User: The target is a bacterial protein of the C_GCAxxG_C_C family, and the stretch modelled here may be only one domain of it.
Target sequence: MRKTEKSENAVCYKHNGMNCCQAVIAAYADELGLDMETVKKLGSAFGMGMGNMSGNCGALVGAQIVLGMREYSGRPISAKARSLYAQFVGKCGASTCIDIKGVTTGRVLCSCDDCVANAVDILEEMAQ
The binder is a 74-residue minibinder.
Starting design: SEEEEEEERRYLKNAVEFMKDKAQDYGVEMKGDDPEAIIEKVPVDSESEKELKETLEFIFEAYMEALRARLRRQ

The two are predicted to dock like this:
């Protein structure tokens, strides 16, 4: 499995009319057995930090959805979710849209493309 | 002051970059470096265009409100 191929695909989806959440999930649609319309609907409300920039980055949300689809077997997966979250903050600098995009600080921590790519990279590292 | 002007330029640059990125979600390529001009150019003929314009306005105002709050504390 090529780690860079899925992250490149996710960034490509983002450049072709998907928000960051939709893009991350779309890169996994075949693996997860999801049609593209379902993917678009699932991620539609999570762009721009859940619409108002205050929520979590859409790429992080998309990655957590993929994690759940991969790992849920009827038991809580909070430890894995916490690990993904911490790794995302490590790579991107923060978890919320407002912080990553430097709204209050004036310092952008990570581009939206890189947030998407980082989210996919983390998912692939965790699957190994 | 020079520091205030530099900080304003940084906030405007960041706002424009994010506005351009979010316009891609609507399939629109935005050009320019002036957030007000970018917003003004968006037509309002369709529901999608109206929503894009409102989204860009929201982004710009979020950065400007934060800048104004920051400058008041300095």
What does the binding site look like?

Reply: It mixes helix and loop. Target helices supply K14, H15, C20, C97, I98, K101, C112 and D113. Target loops supply N16 to N19, M48, G51 to M53, G102 to G106, V108 and S111. So there are greasy side chains, notably M48 and M53, two lysines, an acid at D113, and a loop with exposed backbone. The binder meets this surface with its helix 1 and helix 3. Everything that follows is computed: a structure prediction model's interface score, not a laboratory assay, decides whether a substitution counts as better or worse, and the contacts come from models too.

User: The first candidate carries R10→D, Y11→D, N14→Q and I59→L. What do those residues do beforehand?

Reply: On the binder's helix 1, R10, Y11 and N14 all hydrogen-bond to the backbone of the target's G106, and Y11 also reaches the backbone of T104. R10 and Y11 pack against G106, N14 against V108. On helix 3, I59 packs on M48. The candidate is predicted to impair binding severely, so the start remains the best design so far. The model finds no reliable pose, leaving no new contacts to read. Swapping a cation and an aromatic ring for two acids probably costs much of the grip on the loop, but four substitutions came together and none can be blamed alone.

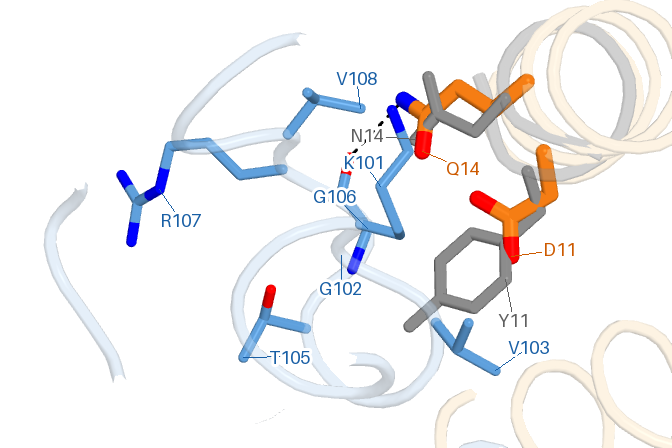
Close-up of N14→Q and Y11→D, with the old side chains gray, the new ones orange and target residues including V103, G106 and V108 blue. Dashes in these pictures mark polar contacts in a single prediction; the text goes by what most predictions agree on, which may be fewer bonds.

User: Next, A66→G alone, on helix 3. What does that alanine touch?

Reply: Its small side chain packs on the target's V103. Predicted affinity is higher with glycine, and this candidate becomes the best design so far. G66 itself has almost no contact with V103. Nearby, though, the binder's R70 now packs on T105 and hydrogen-bonds to its backbone. The smaller residue may let the helix end settle differently, though the contacts don't prove that link.

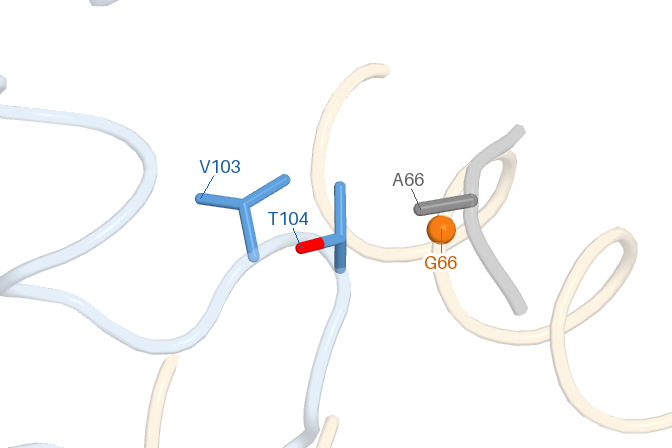
Close-up of A66→G beside the target's V103 and T104.

User: With G66 in place, what about P43→S in the loop before helix 3?

Reply: P43 makes no lasting contact with the target. The substitution leaves predicted binding about where it was, so P43 stays. S43 doesn't reach the target either, which probably explains why the change from a rigid residue to a small polar one matters so little here.

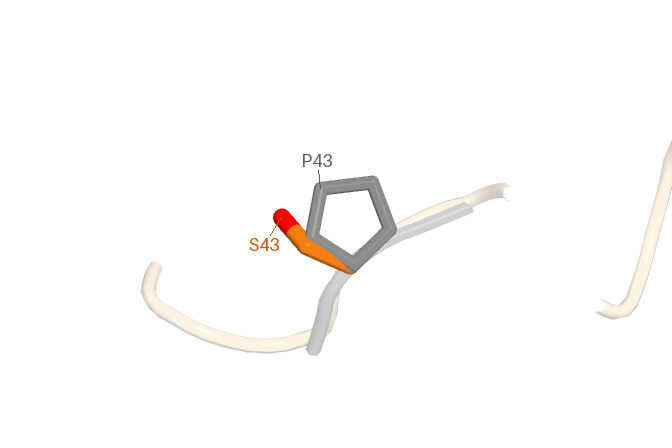
Close-up of P43→S, where no target residue is close enough to be drawn.

User: R70 has just gained a role. What if R70→Y?

Reply: In the best design so far, R70 sits near the end of helix 3, hydrogen-bonded to the backbone of the target's T105 and packed against it. Even so, no clear change in binding is predicted, and R70 is kept. Y70 holds no stable contact, and the binder's R10 loses its hydrogen bond to the G106 backbone. In partial exchange, R10 packs on R107, Y11 on T104 and F58 on M53. Those new packing contacts may offset the losses.

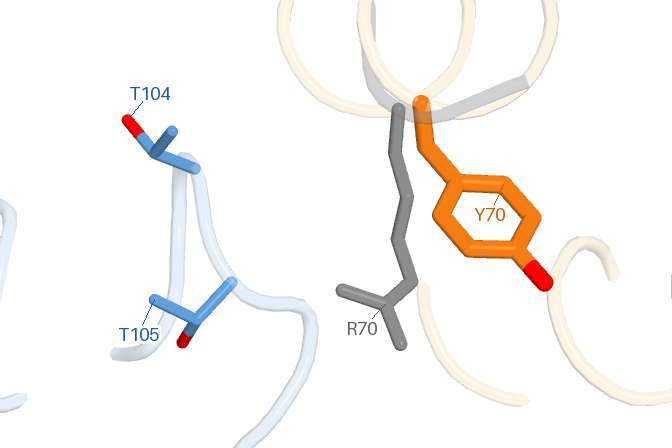
Close-up of R70→Y near the target's T104 and T105.

User: Now Y63→H, in the middle of helix 3. What does the tyrosine do?

Reply: Y63 packs on the target's M53, K101 and V103, and hydrogen-bonds to the backbone of K101. Histidine here is predicted to impair binding, so the tyrosine stays. H63 keeps only the packing on V103. The likely reason is that the smaller, more polar ring covers less of this greasy patch, and the hydrogen bond is gone as well.

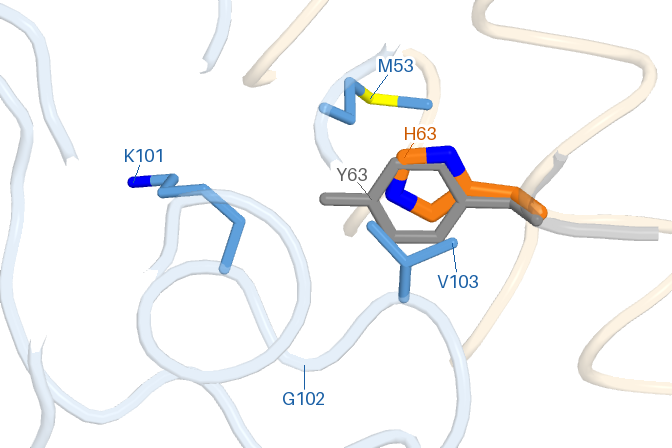
Close-up of Y63→H among the target's M53, K101, G102 and V103.

User: A candidate with four substitutions: R10→E, N14→W, F58→M and Y63→D. What is at stake?

Reply: Contacts from both helices. R10 and N14 hydrogen-bond to the G106 backbone, with R10 packing on G106 and N14 on V108. F58 packs on M48 and N52, and Y63 holds M53, K101 and V103. Predicted affinity is much lower, and the best design so far is unchanged. No dependable pose emerges, so the new side chains can't be placed. Losing the aromatic rings at 58 and 63 probably weakens the greasy contact, but the set can't be split into separate effects.

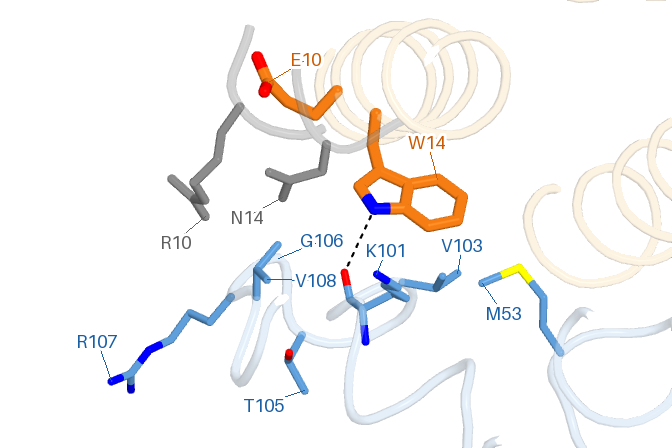
Close-up of N14→W and R10→E near target residues including K101, G106 and V108.

User: And R10→E, F18→D, F58→T and R70→H together?

Reply: F18, on helix 1, is the most buried in contacts of the four: it packs on the target's M48, M53, C97, K101 and C112. R10 holds G106, F58 packs on M48 and N52, and R70 holds T105. This combination is predicted to impair binding by a wide margin, and it is dropped. Again the model offers no trustworthy pose. An acid in place of F18 would put charge in a largely greasy pocket, a plausible contributor, though the other three changes share the blame.

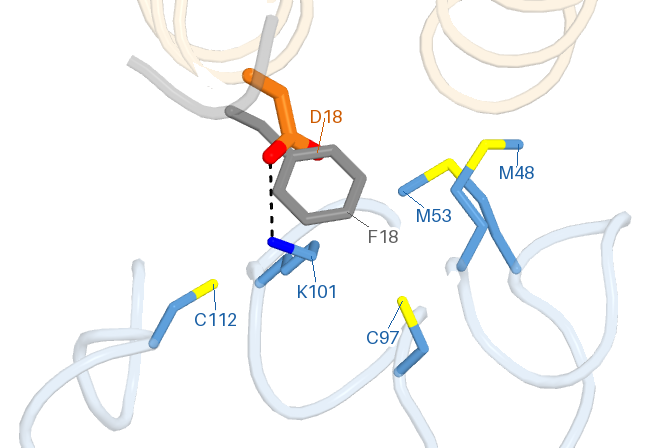
Close-up of F18→D among the target's M48, M53, C97, K101 and C112.

User: What about R10→K, which keeps the positive charge?

Reply: R10 hydrogen-bonds to the backbone of G106 and packs on that glycine. Predicted binding hardly moves with lysine, and R10 is retained. K10 still packs on G106 but lacks the hydrogen bond. Elsewhere, F58 gains packing on M53 while R70 no longer packs on T105. A long, positively charged side chain seems enough to hold this spot.

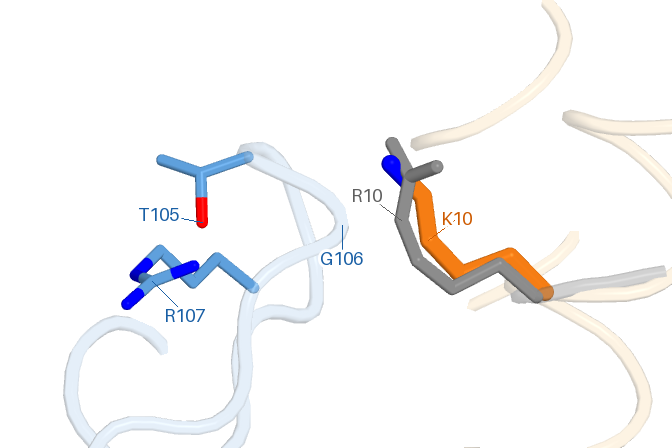
Close-up of R10→K near the target's T105, G106 and R107.

User: D21→S removes a charge from helix 1. What does D21 touch?

Reply: D21 forms a salt bridge with the target's K14 and packs on C112, but it also sits close to D113, another acid. The outcome is no clear change, so the aspartate stays. S21 packs on C112 and hydrogen-bonds to K14 through both its side chain and its backbone. The binder's Q24 also hydrogen-bonds to K14 and pairs backbone to backbone with G17, while K22 comes near K14, like charge to like. The new polar contacts may make up for the lost salt bridge.

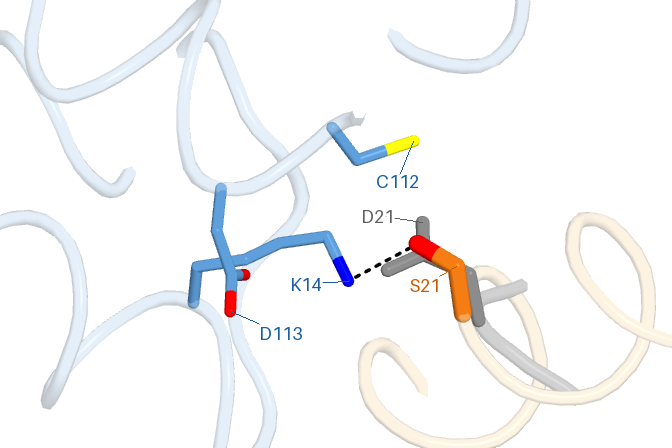
Close-up of D21→S near the target's K14, C112 and D113.

User: Next, D21→T, K22→E, A62→I and Y63→N in one candidate?

Reply: D21 has its salt bridge with K14, K22 packs on M48, A62 only grazes M53 and V103, and Y63 packs on M53, K101 and V103 while bonding to the K101 backbone. Predicted affinity falls sharply, and none of the four is kept. T21 still packs on C112, E22 on M48 and I62 on M53, and the binder's D25 picks up a salt bridge with K14. N63, however, has only slight contact with V103. Losing the tyrosine's broad surface is a likely part of the cost, but not a proven sole cause.

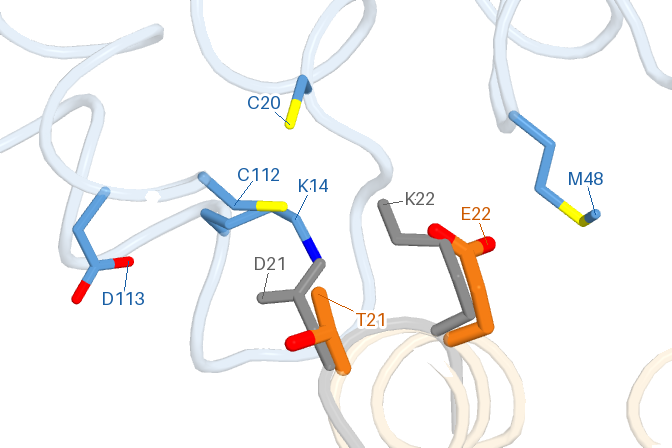
Close-up of D21→T and K22→E near target residues including K14, M48 and C112.

User: I59→L is a change between two greasy residues of equal size. How does it fare alone?

Reply: I59, on helix 3, packs on the target's M48. Leucine is predicted to impair binding, so isoleucine remains. Oddly, L59 packs on both M48 and M53, one more than before. Meanwhile F18 loses its packing on M48. The contacts don't settle the matter; perhaps leucine's different shape disturbs the fit around M48.

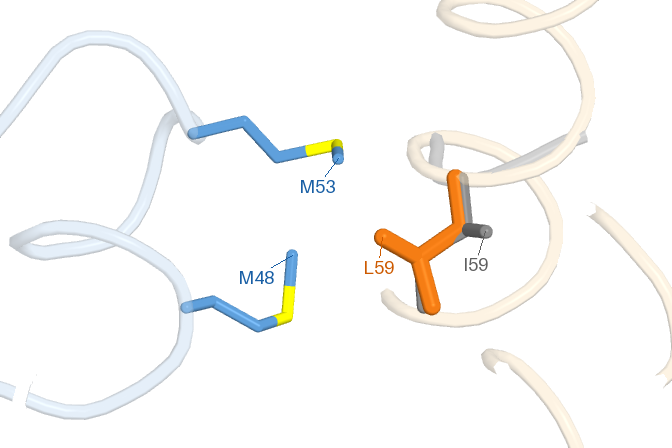
Close-up of I59→L near the target's M48 and M53.

User: What of N14→I, F18→W, Q24→Y and Y63→Q together?

Reply: N14 bonds to the G106 backbone and packs on V108. F18 fills the pocket of M48, M53, C97, K101 and C112. Q24 lightly brushes K14, H15 and G17, and Y63 holds M53, K101 and V103. Binding is predicted to be far weaker, and the best design so far stands. The model again fails to settle on a pose. Isoleucine can't make N14's side-chain hydrogen bond, which may be part of the problem, but no single culprit can be named.

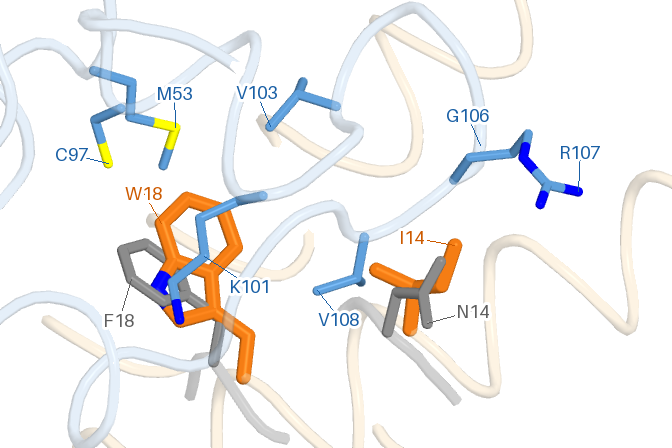
Close-up of F18→W and N14→I near target residues including M53, C97, K101, G106 and V108.

User: And a candidate with F18→Y, Q24→E, D25→T and R70→T?

Reply: F18 and Q24 have the contacts just described, D25 packs on the target's N19, and R70 holds T105. Taken together, the four substitutions make no clear difference to predicted binding, and they aren't carried forward. Y18 still packs on M53, K101 and C112, though not on M48 or C97. E24 hydrogen-bonds to H15 and packs on it, T25 keeps N19, and T70 hydrogen-bonds to the backbone of T104. An aromatic ring at 18 preserves much of the packing, which may help explain the tie, though gains and losses could also be cancelling.

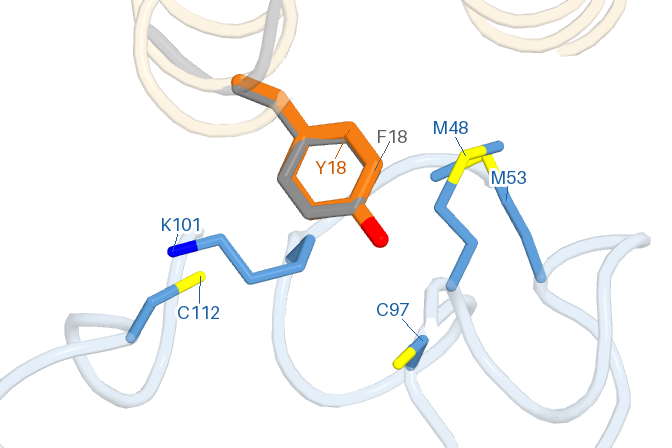
Close-up of F18→Y among the target's M48, M53, C97, K101 and C112.

User: Then A62→K by itself, on helix 3?

Reply: A62 is small and has only marginal contact with the target's M53 and V103. Lysine brings no clear change, so A62 stays. K62 packs on M53, but R10 loses its hydrogen bond to the G106 backbone. The longer side chain's extra packing may be balanced by that loss.

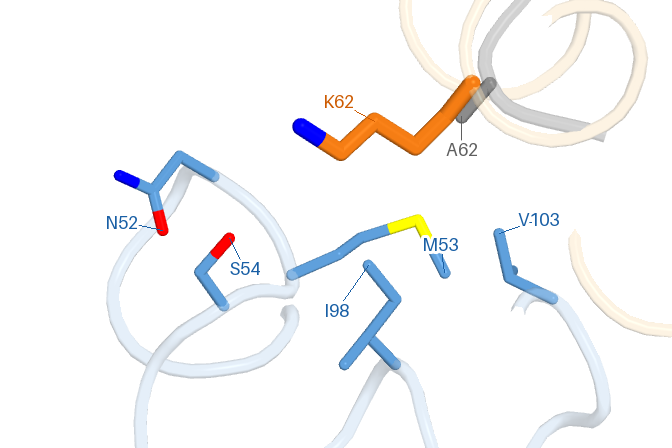
Close-up of A62→K near target residues including M53, I98 and V103.

User: Y11→I swaps an aromatic residue for a smaller greasy one. What does Y11 do?

Reply: In the best design so far, this helix 1 residue packs on the target's V103 and G106 and hydrogen-bonds to the backbone of G106. Predicted affinity is lower with isoleucine, and Y11 stays. I11 has only a faint contact with G106, and R70 also loses its hydrogen bond to the T105 backbone. The simplest inference is that isoleucine has neither the ring's reach nor a polar group to bond with the loop.

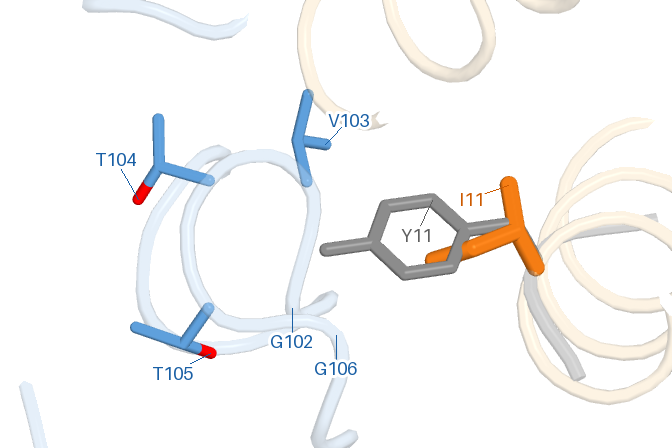
Close-up of Y11→I near target residues including V103, T104 and G106.

User: Another group: E6→R, D21→E, P43→S and A62→M. What do the old residues contribute?

Reply: E6, on helix 1, and P43, in the loop, have no lasting target contact. D21 has its salt bridge with K14 and packing on C112, close to D113. A62 makes marginal contact with M53 and V103. Together the four are predicted to improve binding, and all are carried forward as the best design so far. R6 and S43 still touch nothing. E21 forms a salt bridge with K101, hydrogen-bonds to the backbone of C112, packs on C112 and makes a backbone hydrogen bond to K14. M62 packs on M53 and I98. Q24 gains a hydrogen bond to K14 and a backbone pairing with G17, while K22 now sits near K14, like charge to like. The longer acid and the larger greasy side chain are plausible contributors, but neither was tried alone.

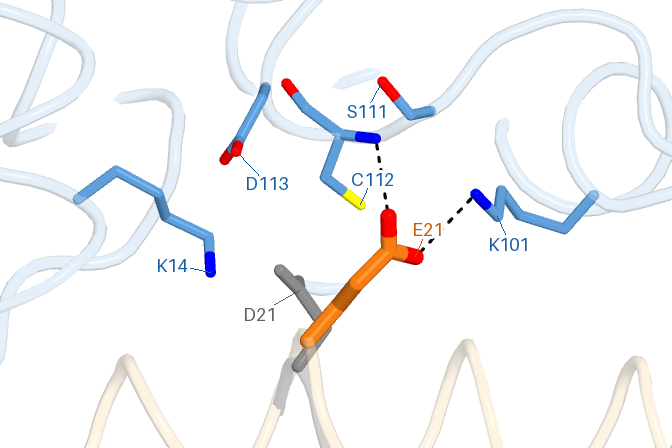
Close-up of D21→E near the target's K14, K101, S111, C112 and D113.

User: From that new base, K22→R keeps the charge. Does it matter?

Reply: K22, on helix 1, packs on the target's M48 but lies near K14, which is also positive. Arginine is predicted to impair binding, so lysine stays. R22 has the same packing and the same unfavorable neighbor. Y63 gains packing on M53, while F18 loses its packing on C112. These small shifts don't clearly explain the drop.

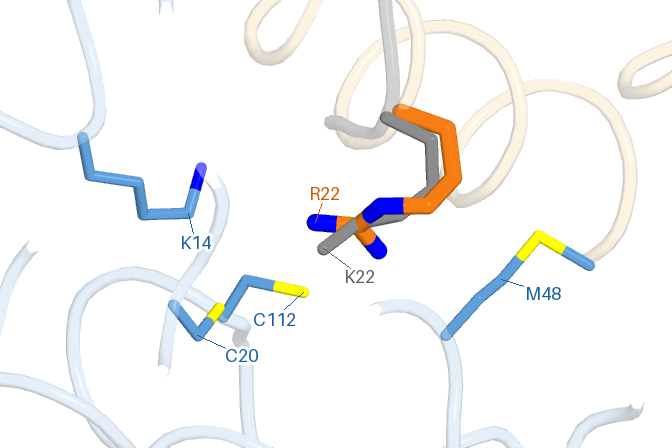
Close-up of K22→R near the target's K14, C20, M48 and C112.

User: What about R10→S, N14→D, F18→M and F58→Q together?

Reply: R10 and N14 hydrogen-bond to the G106 backbone, F18 fills its pocket from M48 to C112, and F58 packs on M48 and N52. The candidate is predicted to bind far less well and is set aside. S10 has only weak contact with G106. D14 keeps V108 but not the hydrogen bond. M18 packs on just M53 and K101, and Q58 packs on M48 and hydrogen-bonds to the backbone of G51. Losing two aromatic rings and two loop hydrogen bonds fits the result, without showing which loss weighs most.

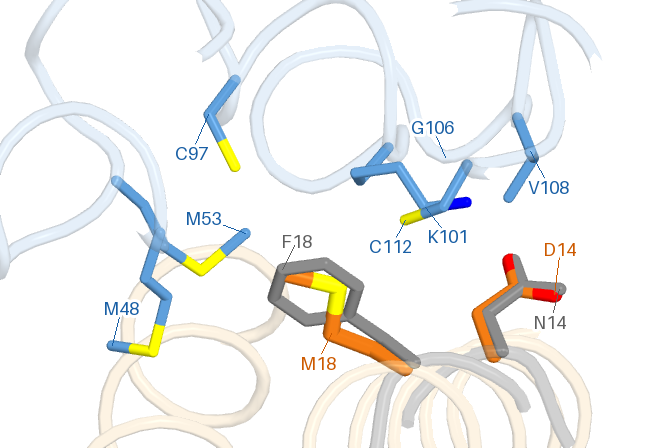
Close-up of F18→M and N14→D near target residues including M48, M53, K101, G106 and V108.

User: And S48→K, at the start of helix 3?

Reply: S48 has no lasting contact with the target. Lysine leaves predicted binding essentially level, and S48 is kept. K48 finds no stable partner either, so the added charge probably has little to act on.

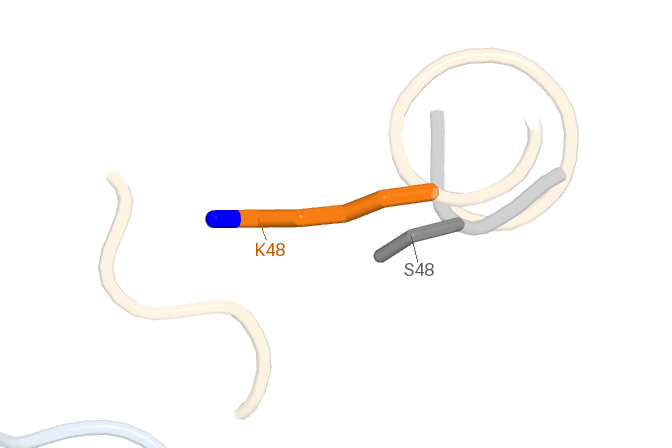
Close-up of S48→K, where no target residue is close enough to be drawn.

User: Which design stands at the end?

Reply: The one carrying A66→G plus the group E6→R, D21→E, P43→S and A62→M. It is predicted to bind far better than the start, though whether it really binds is unknown.
Final design: SEEEEREERRYLKNAVEFMKEKAQDYGVEMKGDDPEAIIEKVSVDSESEKELKETLEFIFEMYMEGLRARLRRQ

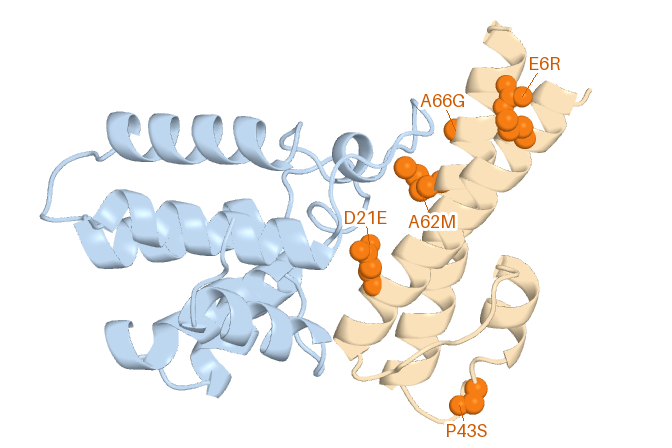
The whole final complex, with the target pale blue, the binder pale orange and the side chains that differ from the start shown as orange spheres.

User: So what does this target want from a binder?

Reply: The predictions favor two helices, each with its own work. On helix 1, position 10 favors a long positive side chain against the target's G106: lysine matches arginine, while acids and serine appear only in groups that fail. Position 11 favors tyrosine, since isoleucine alone is worse. N14 bonds to the same loop, and every group that replaces it does far worse, though it was never tested alone.

Position 18 favors an aromatic ring in the pocket of M48, M53, C97, K101 and C112. Phenylalanine is the safe choice; tyrosine holds level within a group, but tryptophan sits in a failing one, so size may matter too. Position 21 suits a polar or acidic residue near K14 and K101. Serine matches aspartate, and glutamate belongs to the improved group, without sole credit. At 22, lysine is preferred to arginine, for reasons the contacts leave open.

On helix 3, the predictions favor isoleucine over leucine at 59 and tyrosine over histidine at 63. F58 is best left alone, since each group that changes it fails, though its own share is unknown. Position 62 accepts lysine and may welcome methionine, which packs on M53 and I98. Glycine at 66 is the one single substitution predicted to help. Position 70 is forgiving: tyrosine alone changes little, despite R70's contact with T105.

Positions 43 and 48 lie away from the target, and the changes tried there alone make no clear difference. What to avoid, then, is acid where the binder meets the G106 loop or the greasy pocket, and the loss of the aromatic residues at 11 and 63. The case against acid rests on grouped substitutions, so it is a caution and not a rule.